The target is a phosphoesterase from Pseudomonadota.

Target sequence: MLVGIVSDIHCQAGALAVALERMGPIDRLFALGDIIDQSRFSAEVVRTLRARDAVVLRGNHDESFLCGPGAAARRAAVAEQDDLTWLETRPDRAALTLEGKRLLLVHSTPWPSDHAYVTPAHPLFPRFAEADADIVLYGHTHEPVVRRLGGMLVVNPGSIGHGRPTDTGFVRSFALLDLPKGEARIVDLD

Starting nanobody, numbered sequentially along the chain: QVQLVQSGGGLVQAGGSLRLSCAASVRVSDLNQVGWYRQAPGKQRELVADITSYGGRFYADSGKGRFTISRDNAKNTVYLQMNRLKPEDTAVYYCHAIYDDGRILHAWGQGTQVTVSS

Folding the sequences together gives this model.
């Protein structure tokens, strides 16, 4: 089973389309939140994820869009109300078992952190191992990660919307997870 | 670019208190996460405390129960209150901020020395 993992799309429907083409055939698609921006909506991103029957989380930008910061954009998007309602009903986490592996999907952290930015350099990173899962998938930081914490695999696909800074500019990425092997790799778009 | 200007360090006797300040060039309410790191001679830089824009706080075990992070939106400043200081708290302290407008930007303060004498 091959799982495609994207995160932090930030309304970039074109980048999502490129990522899906580069993945090729996959069995499951996960989107780990920040589908849209706090003051901007993309019906195209939402419809693409819905058409793929993706497992989709809300991130901090999606939550902000659904609150005060997004009010003007929501009023402007009344013609897309079905897509807005779908976004509102996305969970902030998901737990599932695939090919005998227990997966936990979160946007920020497995524990309550109010969307803390936890990269491998953050002293709370080892706390991911406290999750009751074989594999933890997270986003939010835009930093791609493939790390083992004891018997647990921790994966962050990075951002396909904005990417991460490098010496030559921003690099966007997604991840591929091979189950039941429990192996992941990062694929750069740039 | 977010700029962070630190103040409030210095020399203090063990058991004393210090308050570190970090003034931001943008509204502090626009910073998604602000933290304090420290680096003692010969050691790696370590997180001491951080606070999210929603008020979630983390304290490292080394300062838990003695240190309090806070922010003052009216003064555009984040504070680290350090009580019951120990000689092992001696380090250069750095303010760190994350600004997330869809791009993740990091800023560091210039550092301030804290010295705790026994």
């Amino acid at each position: 089973m091959l799982v495609g993992i994207v995160s932090d799309i930030h309304c970039q429907a074109g980048a999502l389309a490129v990522a899906l083409e580069r993945m090729g055939p996959i069995d499951r698609l996960f989107a780990l939140g920040d589908i849209i921006d706090q003051s901007r909506f993309s019906a195209e991103v939402v419809r693409t994820l819905r058409a793929r029957d993706a497992v989709v989380l809300r991130g901090n930008h999606d939550e902000s869009f659904l609150c005060g910061p997004g009010a003007a954009a929501r009023r402007a998007a009344v013609a897309e109300q079905d897509d807005l309602t779908w976004l509102e009903t996305r969970p902030d986490r998901a737990a599932l078992t695939l090919e005998g592996k227990r997966l936990l999907l979160v946007h920020s952290t497995p524990w309550p952190s109010d969307h803390a930015y936890v990269t491998p350099a953050h002293p709370l990173f080892p706390r991911f191992a406290e999750a009751d899962a074989d594999i933890v998938l997270y986003g939010h930081t835009h930093e791609p990660v493939v790390r083992r914490l004891g018997g647990m695999l921790v994966v962050n696909p990075g951002s396909i919307g904005h990417g991460r800074p490098t010496d030559t500019g921003f690099v966007r990425s997604f991840a591929l997870l091979d189950l039941p092997k429990g192996e992941a790799r990062i694929v750069d778009l740039d | 670019q977010v700029q962070l200007v630190q103040s409030g360090g210095g020399l203090v006797q063990a058991g004393g208190s210090l308050r570190l300040s970090c003034a931001a060039s943008v509204r502090v309410s626009d910073l998604n996460q602000v933290g304090w790191y420290r680096q003692a001679p010969g050691k790696q830089r370590e997180l001491v405390a951080d606070i999210t824009s929603y008020g979630g706080r983390f304290y490292a075990d080394s300062g838990k129960g003695r240190f309090t992070i806070s922010r003052d939106n009216a003064k555009n400043t984040v504070y680290l209150q350090m009580n019951r200081l120990k000689p092992e708290d001696t380090a250069v302290y750095y303010c760190h901020a994350i600004y997330d407008d869809g791009r993740i930007l990091h800023a560091w303060g210039q550092g301030t020395q804290v010295t705790v004498s026994s």

All structures and binding changes here are predicted, not measured.

## Step 1: F58W, I98M

Q: Binder F58 (CDR2) rests on target P123 and L124, and I98 (CDR3) on target Y117. Is F58W/I98M predicted to outperform the starting sequence?

A: No, it underperforms badly, with no reliable binding pose. Tryptophan may be too bulky, though methionine could also be responsible.

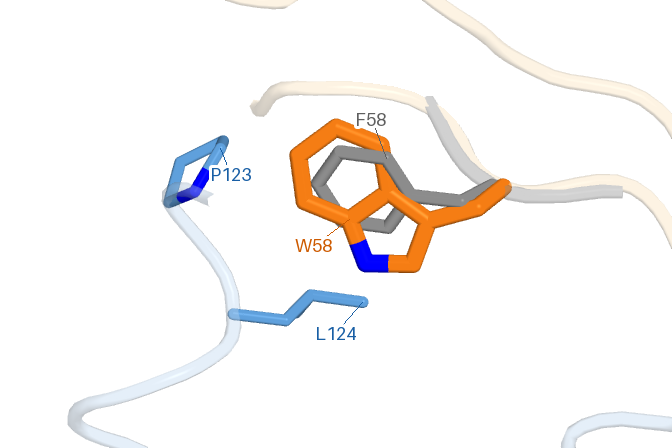
F58W laid onto the parent's pose near target P123 and L124, with the old side chain gray, the new orange and target residues blue. Each close-up shows one of several predicted models, with close polar atoms joined by dashes; only those that persist from model to model count as bonds in the text.

## Step 2: F58V, D100Q, I104N

Q: Binder F58 covers target P123 and L124. In CDR3, D100 hydrogen-bonds to target H61 and Y117, and I104 contacts target Y117 and H142. How does F58V/D100Q/I104N compare with the parent sequence, the best so far?

A: It probably underperforms by a wide margin, and its placement is uncertain. Losing nonpolar contact while altering a hydrogen-bonding group may be too much at once.

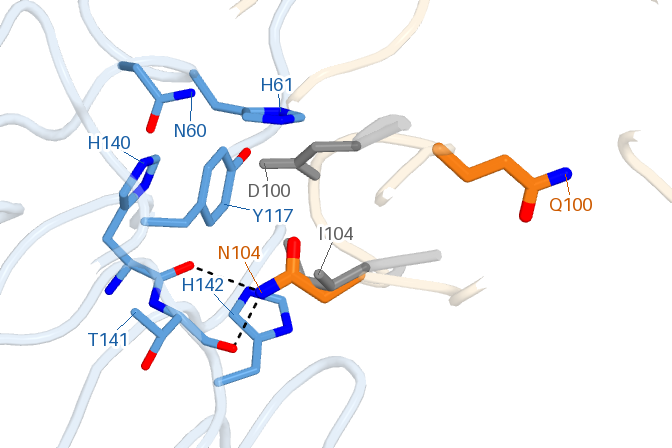
I104N and D100Q near target H61, Y117 and H142.

## Step 3: Y54H, D101T

Q: Binder Y54 (CDR2) lies against target D114, while D101 (CDR3) grazes target H61. If built, would Y54H/D101T beat the parent sequence?

A: Most likely, yes, and both changes carry forward. H54 hydrogen-bonds to D114 through side chain and backbone, and binder T52 adds another bond there. T101 still only grazes H61. Better polar pairing with the aspartate plausibly helps, as might removing D101's charge.

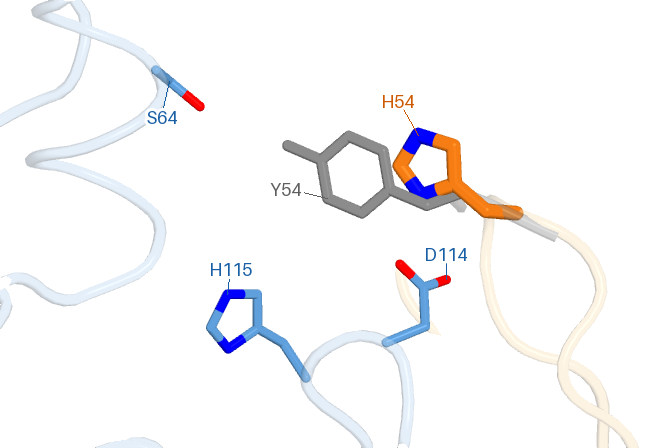
Y54H beside target D114 and H115.

## Step 4: S53G, D100T, T101I

Q: Binder S53 (CDR2) brushes target D114, D100 bonds to target H61 and Y117, and T101 brushes H61. Does S53G/D100T/T101I compromise recognition?

A: Yes, predicted recognition suffers. G53 remains peripheral, I101 makes no lasting contact, and T100 loses both hydrogen bonds. Those bonds may outweigh the repulsion between D100 and nearby target D34.

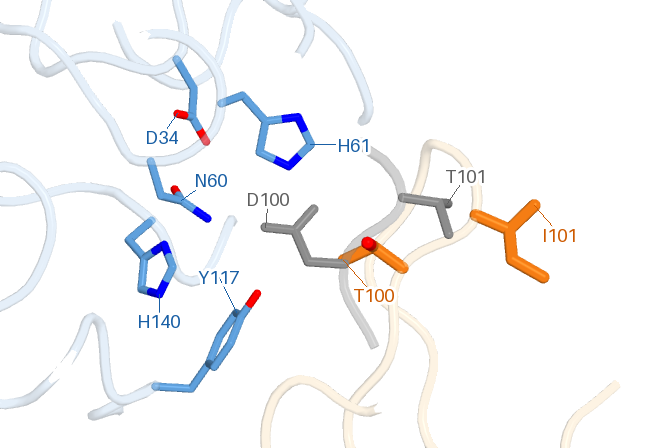
D100T and T101I near target D34, H61 and Y117.

## Step 5: H54Y, D100E

Q: Binder H54 bonds to target D114, and D100 to target H61 and Y117. Is H54Y/D100E expected to outperform the parent sequence?

A: No, it underperforms. Y54 touches D114 and target H115, but positions 52 and 54 lose their bonds to D114. The longer E100 bonds only to H61. Either loss could explain the decline.

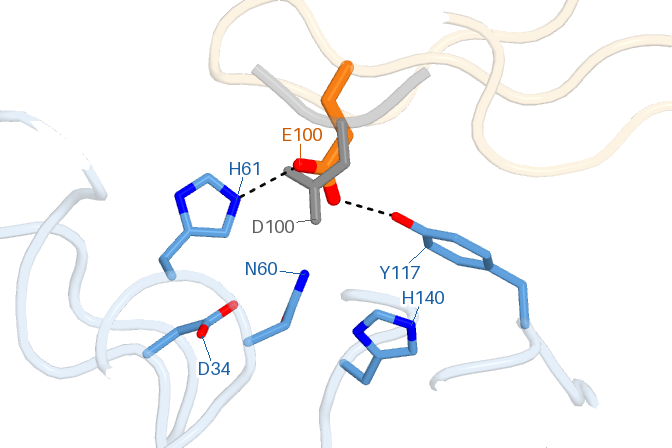
D100E near target D34, H61 and Y117.

## Step 6: F58Y, G102Q

Q: Binder F58 covers target H122, P123 and L124, and the backbone of G102 (CDR3) bonds to target H162. How does F58Y/G102Q fare against the parent sequence?

A: It probably underperforms. Y58 keeps the same contacts. Q102 bonds to target D37 and H142, but its backbone bond to H162 disappears, as does D100's bond to H61. A side chain here may displace the loop.

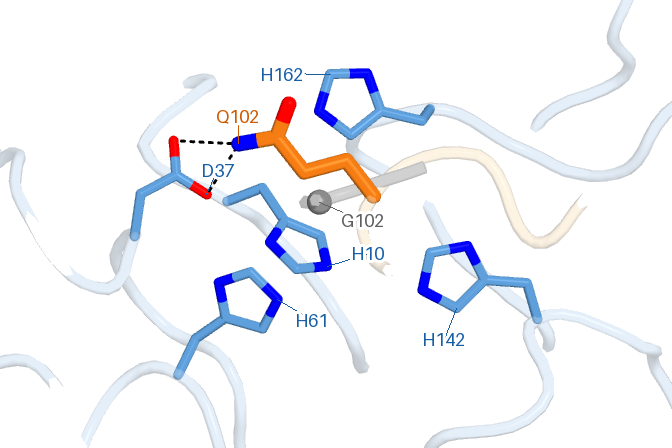
G102Q among target D37, H61, H142 and H162.

## Step 7: G102Y, R103A

Q: Binder G102 bonds to target H162, while R103 (CDR3) leans on H162 and target F170. Would G102Y/R103A beat the parent sequence?

A: Probably not; it would fall short. Y102 contacts target D37, H61 and H162, yet D100 again loses its H61 bond, and A103 reaches only F170. The new contacts apparently fail to compensate.

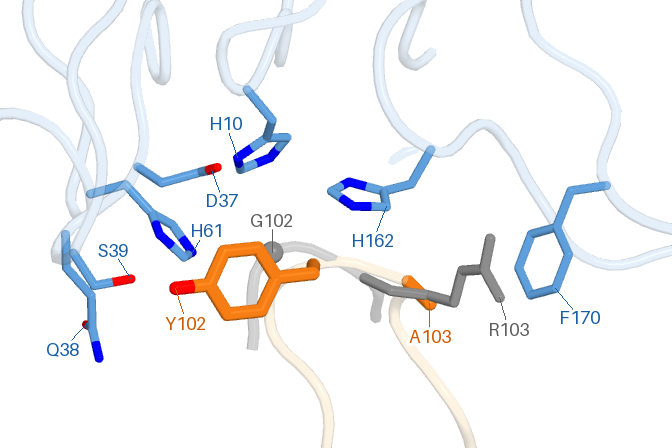
G102Y and R103A near target D37, H61, H162 and F170.

## Step 8: D50A, F58W

Q: Binder D50 (CDR2) hydrogen-bonds to target H122, and F58 covers target H122, P123 and L124. Does D50A/F58W compromise recognition?

A: Yes, predicted recognition drops sharply, leaving no dependable pose. Alanine cannot replace the hydrogen bond, and tryptophan may crowd the patch; their effects cannot be separated.

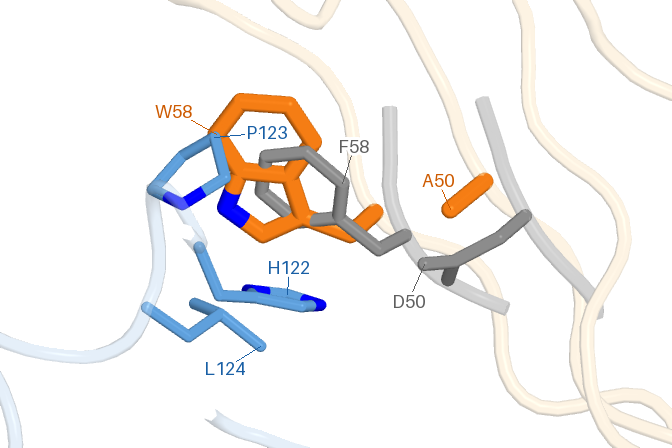
F58W and D50A near target H122, P123 and L124.

## Step 9: S53N, F58P, R103I

Q: Binder S53 grazes target D114, F58 covers target H122 through L124, and R103 contacts target H162 and F170. Is S53N/F58P/R103I predicted to outperform the parent sequence?

A: Yes, and all three changes carry forward. N53 stays peripheral. P58 contacts target A116, while binder Y59 takes over P123 and L124. I103 keeps arginine's partners, and its nonpolar side chain may suit those rings better, though no change is tested alone.

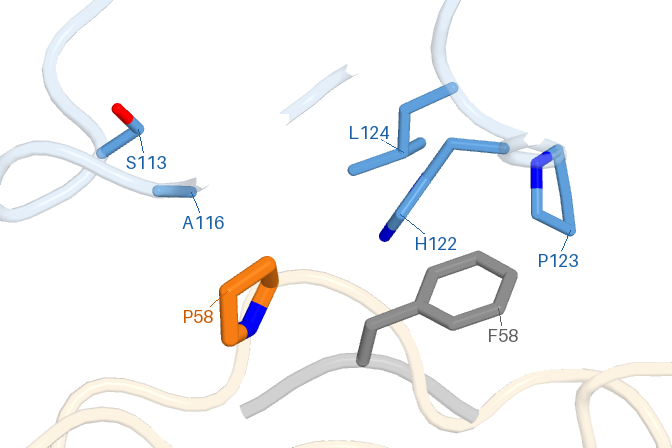
F58P near target A116, H122, P123 and L124.

## Step 10: N53F, Y59N

Q: Binder N53 brushes target D114, and Y59 (CDR2) covers target P123 and L124. How does N53F/Y59N affect binding relative to the parent sequence?

A: It probably underperforms. F53 adds little contact, and N59 only skims target H122 and L124. Uncovering the nonpolar patch is the likely cost.

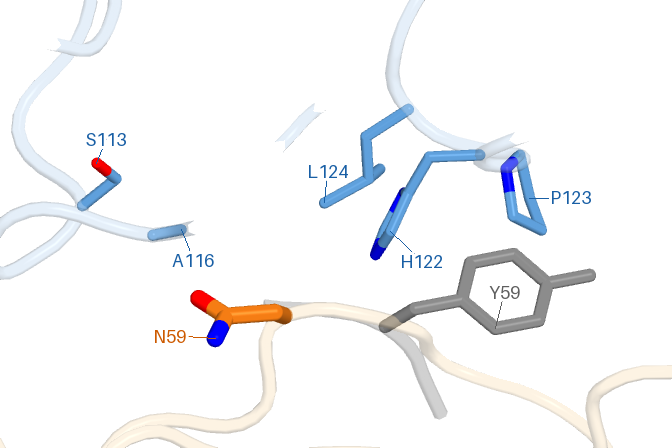
Y59N near target H122, P123 and L124.

## Step 11: P58F, I104L

Q: Binder P58 touches target A116, and I104 sits against target Y117, T141 and H142. If built, would P58F/I104L beat the parent sequence?

A: Most likely, yes, and both changes carry forward. F58 again covers H122 through L124, replacing Y59, while L104 keeps isoleucine's partners. D100 now bonds to H61 through a backbone contact. The restored ring, leucine's different branching, or both may improve the fit.

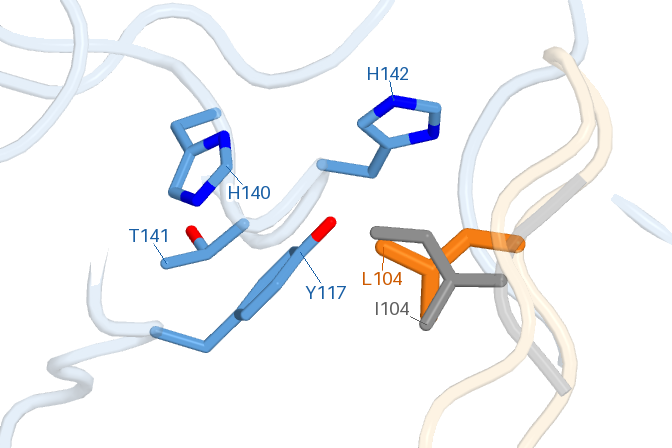
I104L against target Y117, T141 and H142.

## Step 12: I98T, D100T

Q: Binder I98 rests on target Y117, and D100 bonds to Y117 and target H61. Does I98T/D100T compromise recognition?

A: Yes, predicted recognition deteriorates severely, and no trustworthy pose emerges. The threonines may weaken both the nonpolar and polar hold on Y117.

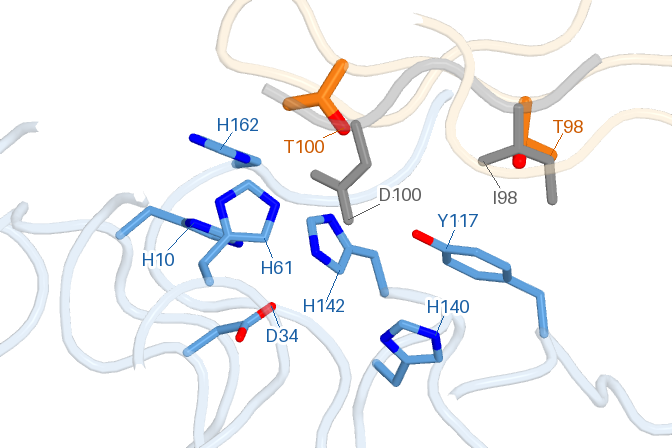
D100T and I98T near target D34, H61 and Y117.

## Step 13: G55R, I103Y

Q: Binder G55 (CDR2) skims target D114, and I103 contacts target H162 and F170. Is G55R/I103Y expected to outperform the parent sequence?

A: No, it underperforms greatly. R55 forms no salt bridge with D114, and Y103 keeps the same partners. D100 loses its Y117 bond and changes how it bonds to H61, but the contacts do not fully explain so large a drop.

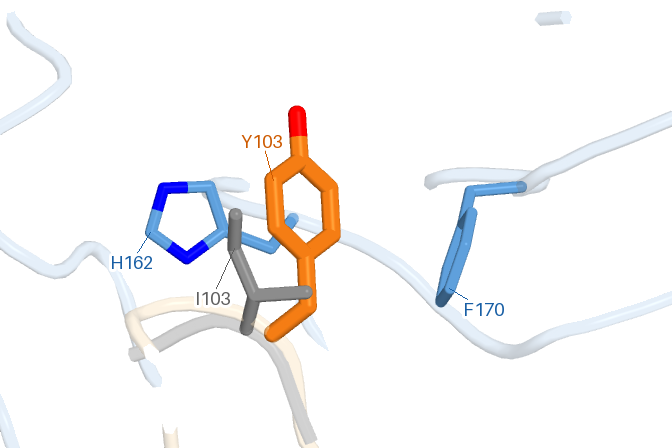
I103Y beside target H162 and F170.

## Step 14: F58Y, T101W, G102N

Q: Binder F58 covers target H122 through L124. T101 and G102 lightly touch target D37 and H61, with G102 also near target H10, H142 and H162. How does F58Y/T101W/G102N compare with the parent sequence?

A: It probably underperforms by far, with no convincing pose. Added bulk may crowd the CDR3 tip, although Y58 could contribute.

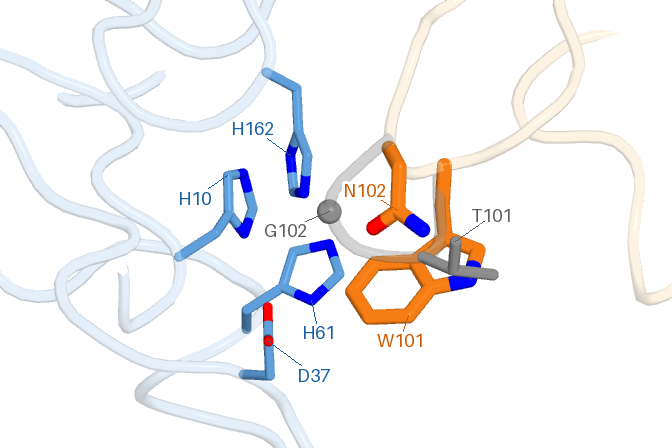
G102N and T101W near target H10, D37, H61 and H162.

## Step 15: H54K, G102E

Q: Binder H54 bonds to target D114, and G102 sits lightly among target D37 and several histidines. Would H54K/G102E beat the parent sequence?

A: Probably not; it would fall far short. K54 touches D114 without histidine's hydrogen bonds. E102 gains a salt bridge to target R40 and a bond to H162, but approaches negatively charged D37, and D100 loses its H61 bond. Lost bonds and repulsion plausibly outweigh the gains.

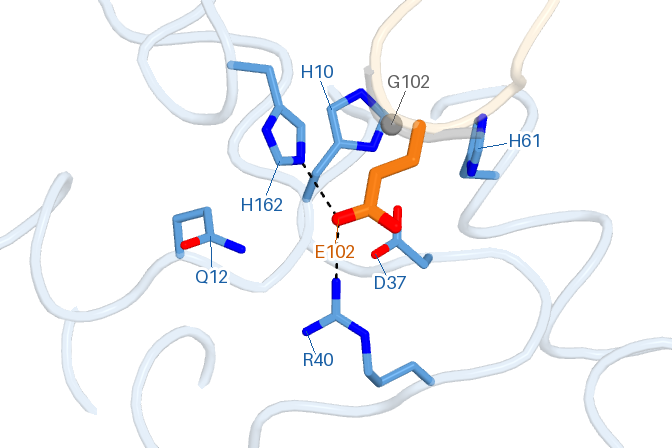
G102E among target H10, D37, R40 and H162.

## The resulting design

The best design comes from step 11 and carries S53N, Y54H, D101T, R103I and I104L. It has a confidently modelled interface and is predicted to bind far better than the start.

Final sequence: QVQLVQSGGGLVQAGGSLRLSCAASVRVSDLNQVGWYRQAPGKQRELVADITNHGGRFYADSGKGRFTISRDNAKNTVYLQMNRLKPEDTAVYYCHAIYDTGILLHAWGQGTQVTVSS

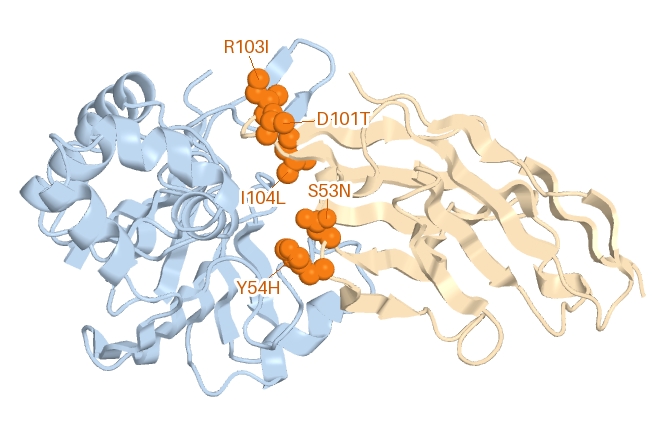
The final complex, with the target pale blue, the binder pale orange and side chains differing from the start as orange spheres.

## What this target wants

The predictions favor surrounding target Y117 with binder N32, Q33, nonpolar I98 and L104, and hydrogen-bonding D100. That aspartate also bonds to target H61, and every variant replacing it falls behind despite its closeness to target D34.

Target D114 favors hydrogen-bonding partners, here binder T52 and H54. Target H122 through L124 favors D50's hydrogen bond plus nonpolar cover from L47 and an aromatic ring, preferably F58. Target H162 and F170 pair well with aliphatic I103.

The predictions discourage tryptophan at binder position 58, bulk at 101, and replacing G102, even when a side chain adds contacts. Every step combines changes, so these preferences remain inferences.